# Mutating a minibinder against a DUF2383 domain-containing protein

The target is a DUF2383 domain-containing protein from Gammaproteobacteria.

Target sequence: MSVLRSDLQVALDDLHVALMASADDYRDAAEFVSDDTVKELFVQIAEKRQVLAQSAEKAIRASDDLPSAPDPDRQTGQHFLQRLEAAFSADQTVEIIEQRLTEESQLEQLVSAAEMSVMDKEYPSLRPDCLKSIKEAREELDRAKKRQ

Starting binder sequence: DDEAIRAIMKSIARQFYEKILDLAEEEGPNLDEEEIEELVEEILEEMREKLEEELSEHVPDDDEERREIIDKIFDRIKRILLKLFRHFRRRRQ

Co-folded model of the target and the binder:
Amino acid sequence: MSVLRSDLQVALDDLHVALMASADDYRDAAEFVSDDTVKELFVQIAEKRQVLAQSAEKAIRASDDLPSAPDPDRQTGQHFLQRLEAAFSADQTVEIIEQRLTEESQLEQLVSAAEMSVMDKEYPSLRPDCLKSIKEAREELDRAKKRQ
Amino acid sequence: DDEAIRAIMKSIARQFYEKILDLAEEEGPNLDEEEIEELVEEILEEMREKLEEELSEHVPDDDEERREIIDKIFDRIKRILLKLFRHFRRRRQ
């Protein structure tokens, strides 16, 4: 028997997939970047995104749904393109940081989308916590870029 | 100068990346490790040939330091390509 997913279940799962992808993207970038300070920053952001993803997962399971994972083939293709572009850049570390900043903007657009507001009544802190993490990551990334 | 060379190399990478990704998705499941290594070397050689073609228009005489930088970049691209093809080698059915 299939159960139709509510707007809340769809929004929570979309958020969860995006947060997991964000964590995976930062882990991949951390493996690739040579600057140890930037590597540590990426690991710290990835860990925060994992924690947020776990909060979304708990909400999904509380709604009698199962969380989805990001598509590993899509993730691998995206990481390939990013690494290839960075390999040719004059400053690989700056390019990798700028790729992270672009992804933060994309994540912010997803979290801020109107259809995501459906979760605010039952999970009033989830979206604000994500936006706070995005703001803090952007500030750290900007500082790291200026040090380059 | 080095900026022009890096811009040319980046342009070459953009010309090749979609074809490389498509090739990895289509052929990766059907290749063994030795075949992957051979295919990756063929791709790298095509990229080097294109680079030489583009450089012939703008480049004064080569020097060893520049050649070493280019070789290091292509070594890094080789590792990126191998990771890509090995990912798709695992066929799903």

Every structure and change in binding described here is computed, not measured.

## Round 1: F88K

The binder's Phe88, on helix 3, lies against the target's Asp73. Compared with the starting design, the predicted outcome for F88K is a wash. The lysine forms a salt bridge with Asp73, but an exposed charge pair may only repay the lost ring packing. The starting design remains the parent sequence.

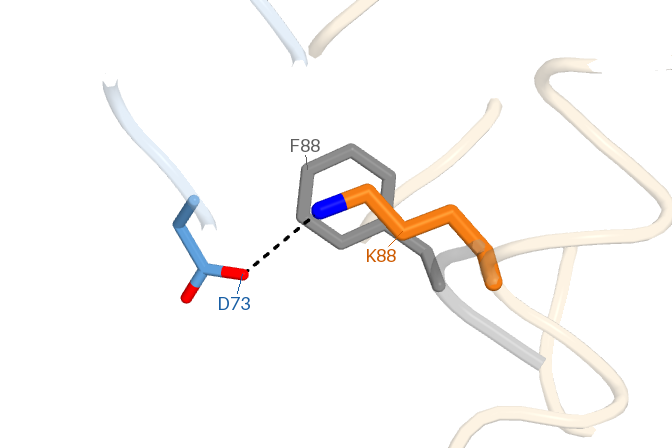
F88K beside the target's Asp73, with the old side chain gray, the new one orange and target residues blue. Here and below, any dashes link polar atoms that lie close in one sampled model; some don't hold up in repeat predictions, and the text doesn't count them.

## Round 2: R6K+F88W

On helix 1, the binder's Arg6 touches the target's Ala90, while its Phe88 meets the target's Asp73. R6K+F88W is expected to leave binding about as it is. Both replacements keep the same partners, as might be expected when charge and aromatic character are preserved. Neither is kept.

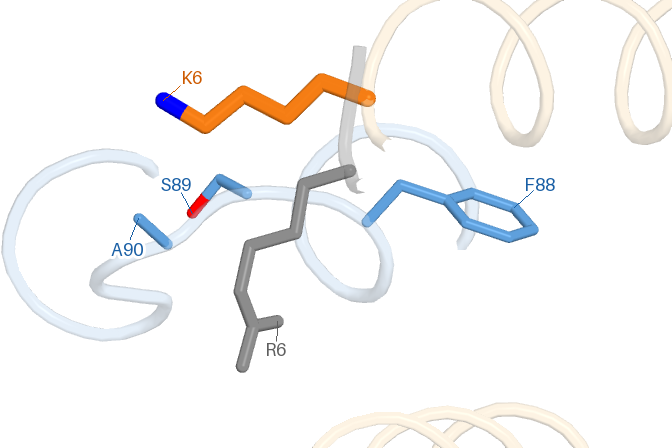
R6K near the target's Phe88, Ser89 and Ala90.

## Round 3: A13M

The binder's Ala13, on helix 1, nestles against the target's Leu84 and Phe88. If the binder acquires A13M, the complex is predicted to be less stable. No reliable bound arrangement emerges, so the new contacts are unknown. Methionine may be too large for the space, and alanine stays.

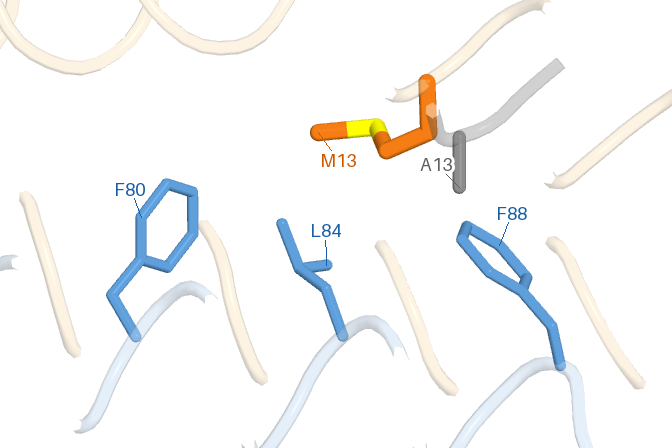
A13M with the target's Phe80, Leu84 and Phe88.

## Round 4: R6Y+K10R

The binder's Arg6 touches the target's Ala90, and Lys10, one helical turn along, rests on the target's Phe88. In predicted binding, the R6Y+K10R variant is improved.

Tyr6 spreads across the target's Phe88, Ser89 and Ala90, while Arg10 keeps the lysine's partner. A broad ring plausibly covers this helix end and loop better than a flexible chain, though the round cannot separate the mutations. Both enter the parent sequence.

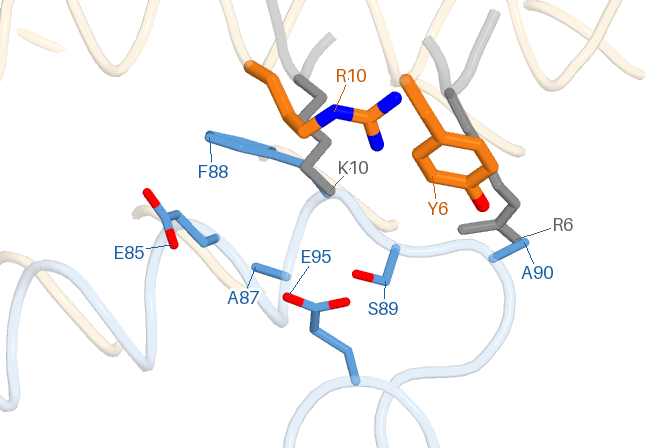
R6Y+K10R around the target's Phe88, Ser89, Ala90 and Glu95.

## Round 5: F88K

The binder's Phe88 still lies on the target's Asp73, now in a parent carrying Tyr6 and Arg10. With F88K in place, predicted binding falls sharply. The complex has no trustworthy modelled structure, so contacts cannot explain the difference from round 1. A mutation's effect can depend on its background, and this one is dropped.

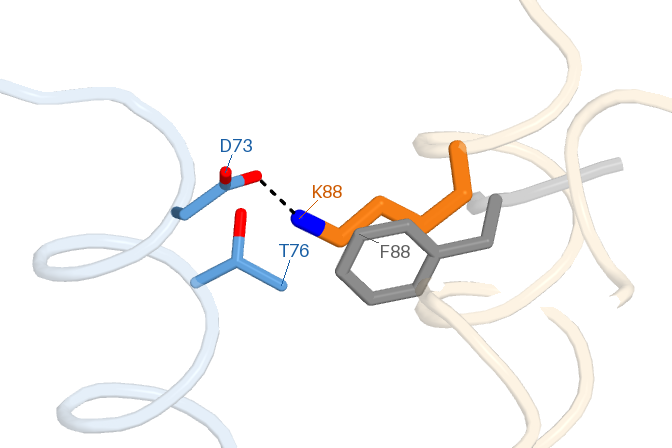
F88K near the target's Asp73 and Thr76.

## Round 6: E25K+K83W

The binder's Glu25, on helix 1, has no lasting contact with the target. Its Lys83, on helix 3, presses against the target's Arg83, placing positive charges together. According to the prediction, E25K+K83W makes the binder better at holding the target.

Trp83 lies against the target's His79, Phe80 and Arg83, and Lys25 just grazes the target's Asp73. Replacing repulsion with aromatic packing is a likely benefit, but a positive charge near Asp73 could also help. Both mutations are carried forward.

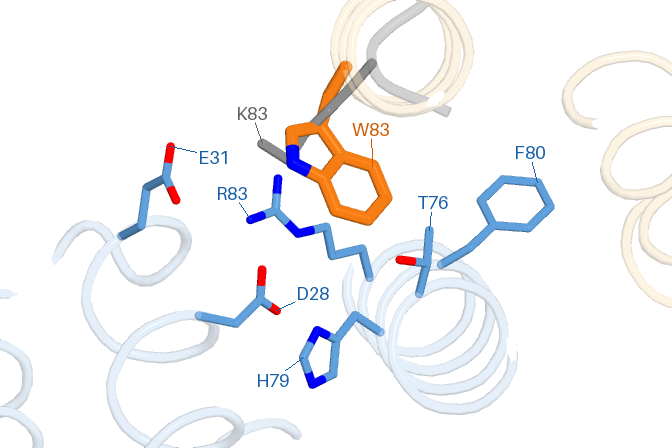
K83W with the target's His79, Phe80 and Arg83.

## Round 7: Y17F

The binder's Tyr17, on helix 1, covers the target's Phe80 and Leu81. Against the parent sequence, the predicted outcome for Y17F is a loss. Phenylalanine keeps those partners, although the binder's Arg10 loses a hydrogen bond to the backbone of the target's Phe88. The contacts reveal no direct role for the missing hydroxyl. Tyrosine stays.

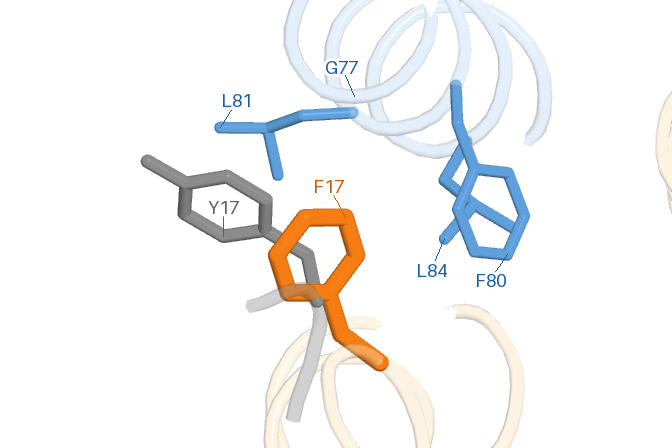
Y17F beside the target's Phe80 and Leu81.

## Round 8: I73K

The binder's Ile73, on helix 3, sits against the target's Phe88. I73K is expected to improve binding.

Lysine lies along the target's Ala87 and Phe88 and hydrogen-bonds to the backbone of Ala87 and Ser89. The binder's Phe74 also reaches the target's Phe88. Helix ends expose carbonyl oxygens, so lysine probably suits this spot by capping them while its carbon chain preserves packing. I73K joins the parent sequence.

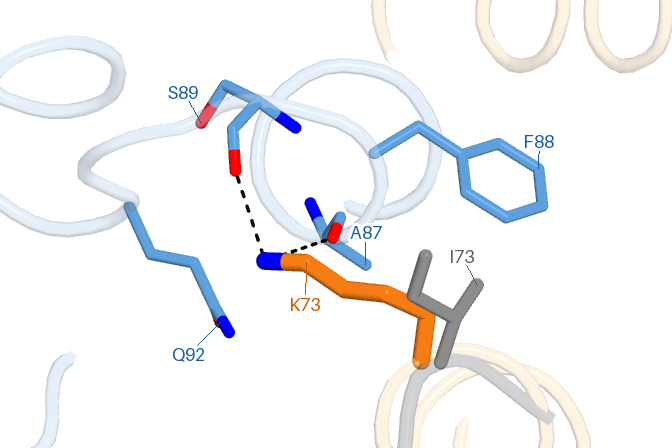
I73K with the target's Ala87, Phe88 and Ser89.

## Round 9: R76K

The binder's Arg76, on helix 3, touches the target's Phe32 and Ala87 and hydrogen-bonds to Gln92 and the Phe32 backbone. With R76K, the modelled complex is about as stable as before. Lysine retains only Gln92 as a partner, suggesting that arginine's wider reach is dispensable while a positive hydrogen-bond donor remains. The parent keeps Arg76.

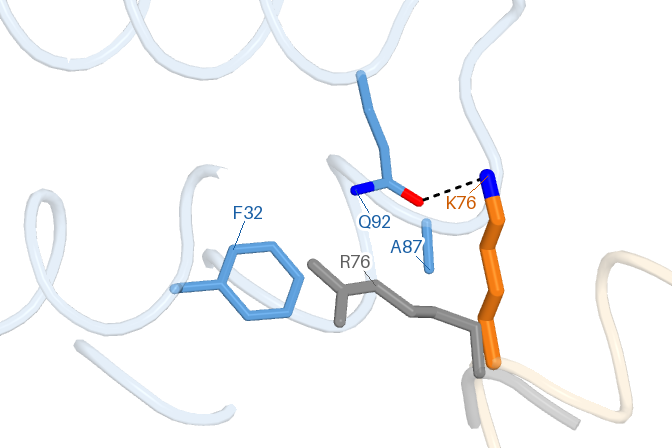
R76K among the target's Phe32, Ala87 and Gln92.

## Round 10: M9V+R14Y

On helix 1, the binder's Met9 contacts the target's Phe88, and Arg14 forms a salt bridge with the target's Glu85. Predicted binding of the M9V+R14Y variant is impaired.

Val9 still reaches Phe88, while Tyr14 touches the target's Leu81 and hydrogen-bonds to Glu85. The binder's Ala13 loses the target's Leu84. The cost could lie in the missing charge pair, the shorter side chain at position 9, or both. The pair is discarded.

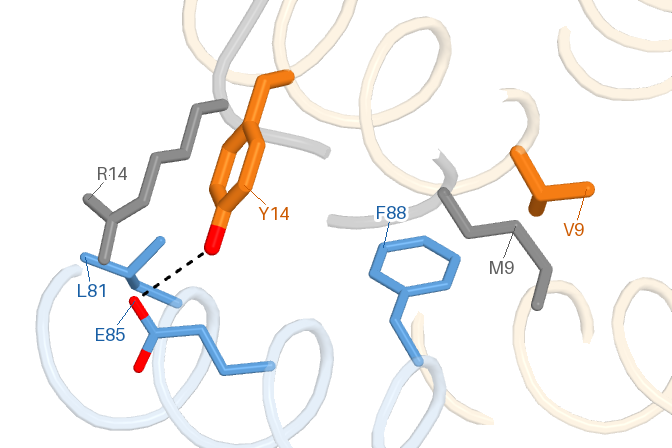
M9V+R14Y with the target's Leu81, Glu85 and Phe88.

## Round 11: Y6R+W83H

The binder's Tyr6 rests on the target's Ser89 and Ala90, and Trp83 on the target's His79, Phe80 and Arg83. With Y6R+W83H in place, predicted binding drops steeply.

Arg6 touches only Ala90, and His83 scarcely reaches Arg83. Aromatic coverage shrinks at both ends of the interface, a plausible cause, though this round cannot divide the blame. The parent sequence is unchanged.

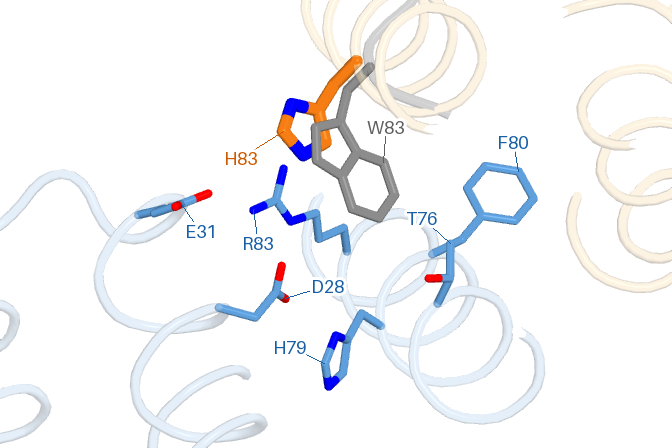
W83H near the target's His79, Phe80 and Arg83.

## Round 12: L21E+K73E

The binder's Leu21, on helix 1, meets the target's Gly77 and Phe80, while Lys73 bonds to the target's backbone at Ala87 and Ser89. The prediction is that L21E+K73E makes the binder much worse at holding the target.

Glu21 keeps only Phe80, and Glu73 merely brushes the target's Ala87 and Phe88. A carboxylate cannot donate hydrogen bonds to carbonyls and is costly to bury against nonpolar surface, so either mutation could be responsible. Neither is retained.

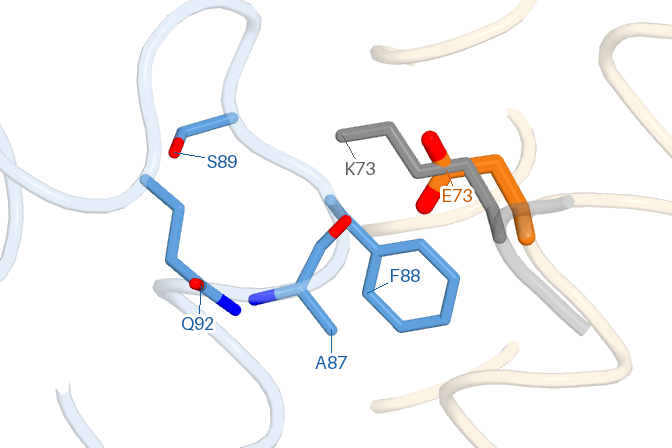
K73E beside the target's Ala87, Phe88 and Ser89.

## Round 13: I80L

The binder's Ile80, on helix 3, fits among the target's Phe32, Phe80, Arg83 and Leu84. Relative to the parent sequence, the predicted outcome for I80L is a large loss.

Leucine has the same partners, but other contacts disappear, including the bond from the binder's Arg76 to the target's Phe32 backbone. Moving the side chain's branch point may spoil a close fit and shift the neighbors. Isoleucine stays.

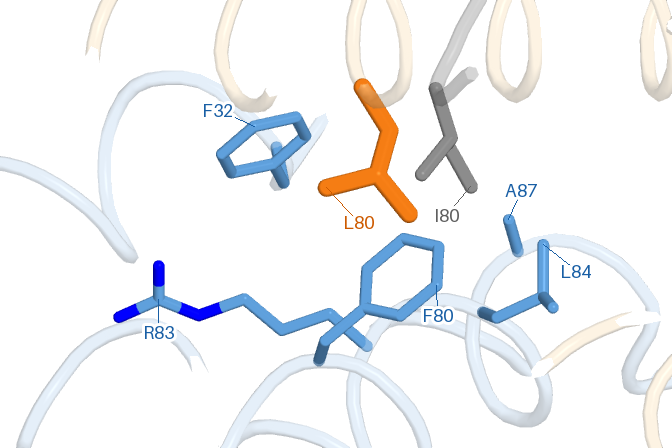
I80L among the target's Phe32, Phe80, Arg83 and Leu84.

## Round 14: R76Y+R91M

The binder's Arg76 hydrogen-bonds to the target's Gln92 and Phe32 backbone. Arg91, at the end of helix 3, touches the target's Pro72 and forms a salt bridge with Asp73. R76Y+R91M is expected to weaken binding.

Tyr76 lies against the target's Phe32, Ala87 and Gln92 without hydrogen bonding, and Met91 only skims its partners. Packing apparently cannot replace the polar interactions, though each site's share is unknown. Both arginines remain.

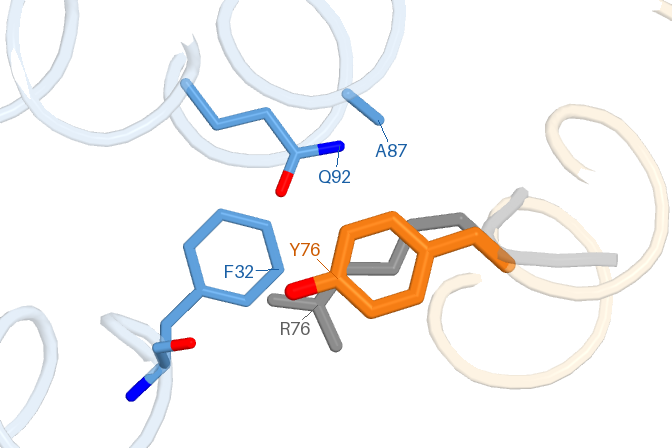
R76Y with the target's Phe32, Ala87 and Gln92.

## Round 15: Y6R

The binder's Tyr6 covers the target's Ser89 and Ala90. If the binder acquires Y6R alone, the complex is predicted to be far less stable.

Arginine touches the target's Phe88 and Ala90 but misses Ser89, and the binder's Lys73 and Phe74 lose their packing on that Phe88. Tyrosine may therefore steady this whole corner, and it stays. Its removal could account for the loss in round 11, leaving the effect of W83H unresolved.

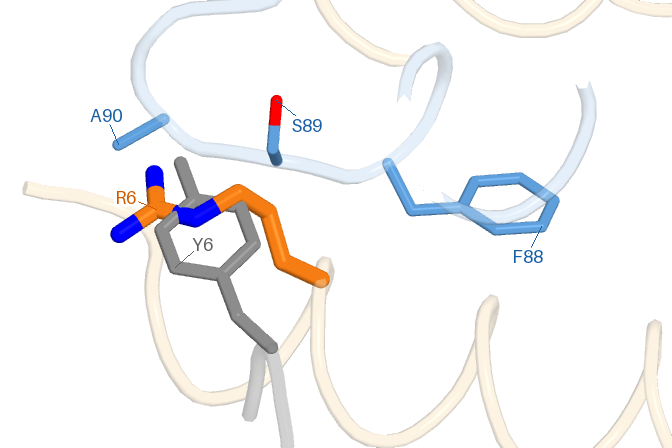
Y6R near the target's Phe88, Ser89 and Ala90.

## Round 16: R10K

The binder's Arg10 leans on the target's Phe88, and R10K restores the starting residue. In predicted binding, this variant is improved.

Lysine now touches the target's Ser89 and forms a salt bridge with Glu95. The starting design lacked that bridge, so the altered surroundings may be what lets lysine reach it. The result also suggests that Tyr6 supplied the gain in round 4. R10K enters the parent sequence.

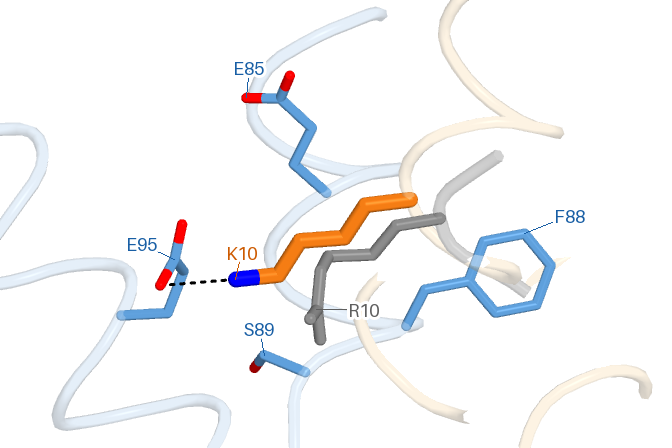
R10K with the target's Phe88, Ser89 and Glu95.

## Round 17: A13V

The binder's Ala13 sits against the target's Leu84 and Phe88. With A13V in place, predicted binding falls sharply.

Valine keeps both partners, while the binder's Lys10 loses the target's Ser89. Together with A13M, this suggests that there is little room beyond a methyl group. Valine is also less favorable in a helix. Alanine is retained.

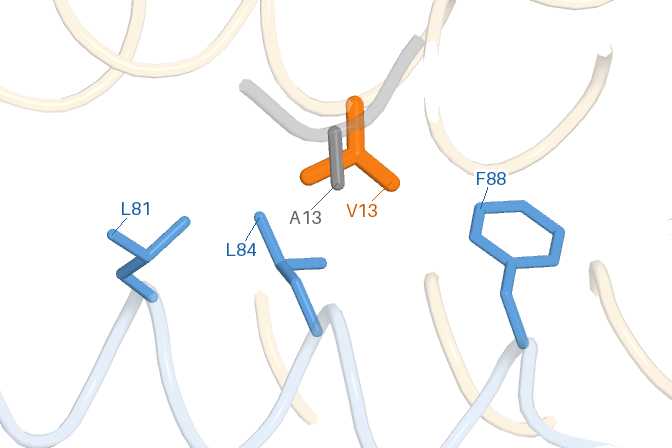
A13V beside the target's Leu84 and Phe88.

## Round 18: I77V+I80Y

On helix 3, the binder's Ile77 contacts the target's Leu84 and Phe88, and Ile80 contacts the target's Phe32, Phe80, Arg83 and Leu84. According to the prediction, I77V+I80Y leaves the binder far worse at holding the target.

Both replacements keep their partners, but the binder's Lys73 and Arg76 lose hydrogen bonds, and Trp83 leaves the target's Phe80. A bulky tyrosine may wedge the surfaces apart, consistent with the shape sensitivity seen for I80L, while valine may leave a gap. Neither is adopted.

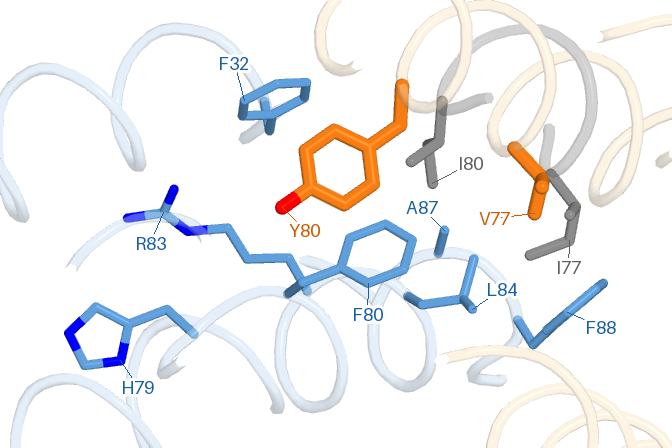
I77V+I80Y with the target's Phe32, Phe80, Arg83, Leu84 and Phe88.

## What this target wants from a binder

The best design is the one from round 16, which carries R6Y+E25K+I73K+K83W, with position 10 back at lysine. It is predicted to bind far better than the starting design, and its interface is modelled with confidence.

Final binder sequence: DDEAIYAIMKSIARQFYEKILDLAKEEGPNLDEEEIEELVEEILEEMREKLEEELSEHVPDDDEERREIIDKKFDRIKRILLWLFRHFRRRRQ

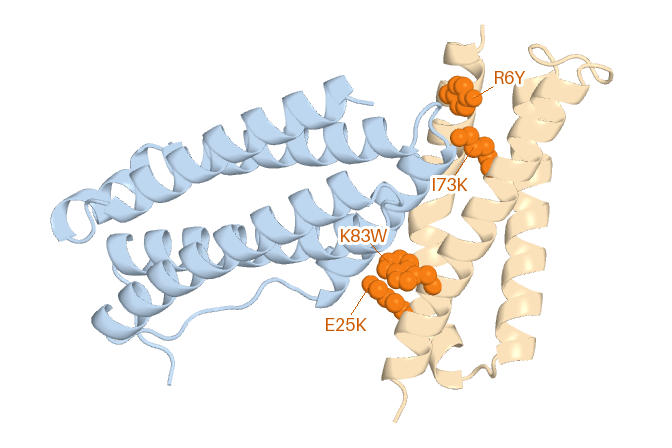
The final complex, with the target pale blue, the binder pale orange and side chains that differ from the start as orange spheres.

The predictions favor a closely fitted nonpolar center over the target's Phe80, Leu84 and Phe88. On the binder, that means a small alanine at 13, isoleucine at 80 and tyrosine at 17. The binder's Met9, Leu21 and Ile77 also pack here, although they were changed only in pairs.

Toward the edges, the predictions favor tyrosine at binder position 6 over the target's Ser89–Ala90 loop, lysine at 73 to bond with the nearby backbone, and lysine at 10 to reach the target's Glu95. Arginine or lysine serves at 76. With less certainty, since these were tested only in combination, they favor tryptophan at 83 against the target's Phe80 and Arg83, and positive side chains at 14, facing the target's Glu85, and at 25 and 91, facing its Asp73.

They argue against enlarging the binder's Ala13, reshaping its Ile80, returning position 6 to arginine, or placing acids at 21 and 73 together. Lysine at binder position 88 is risky despite the salt bridge it can form. Even conservative mutations can lower predicted binding while keeping every partner, so the fit of a side chain needs as much attention as the residues it touches.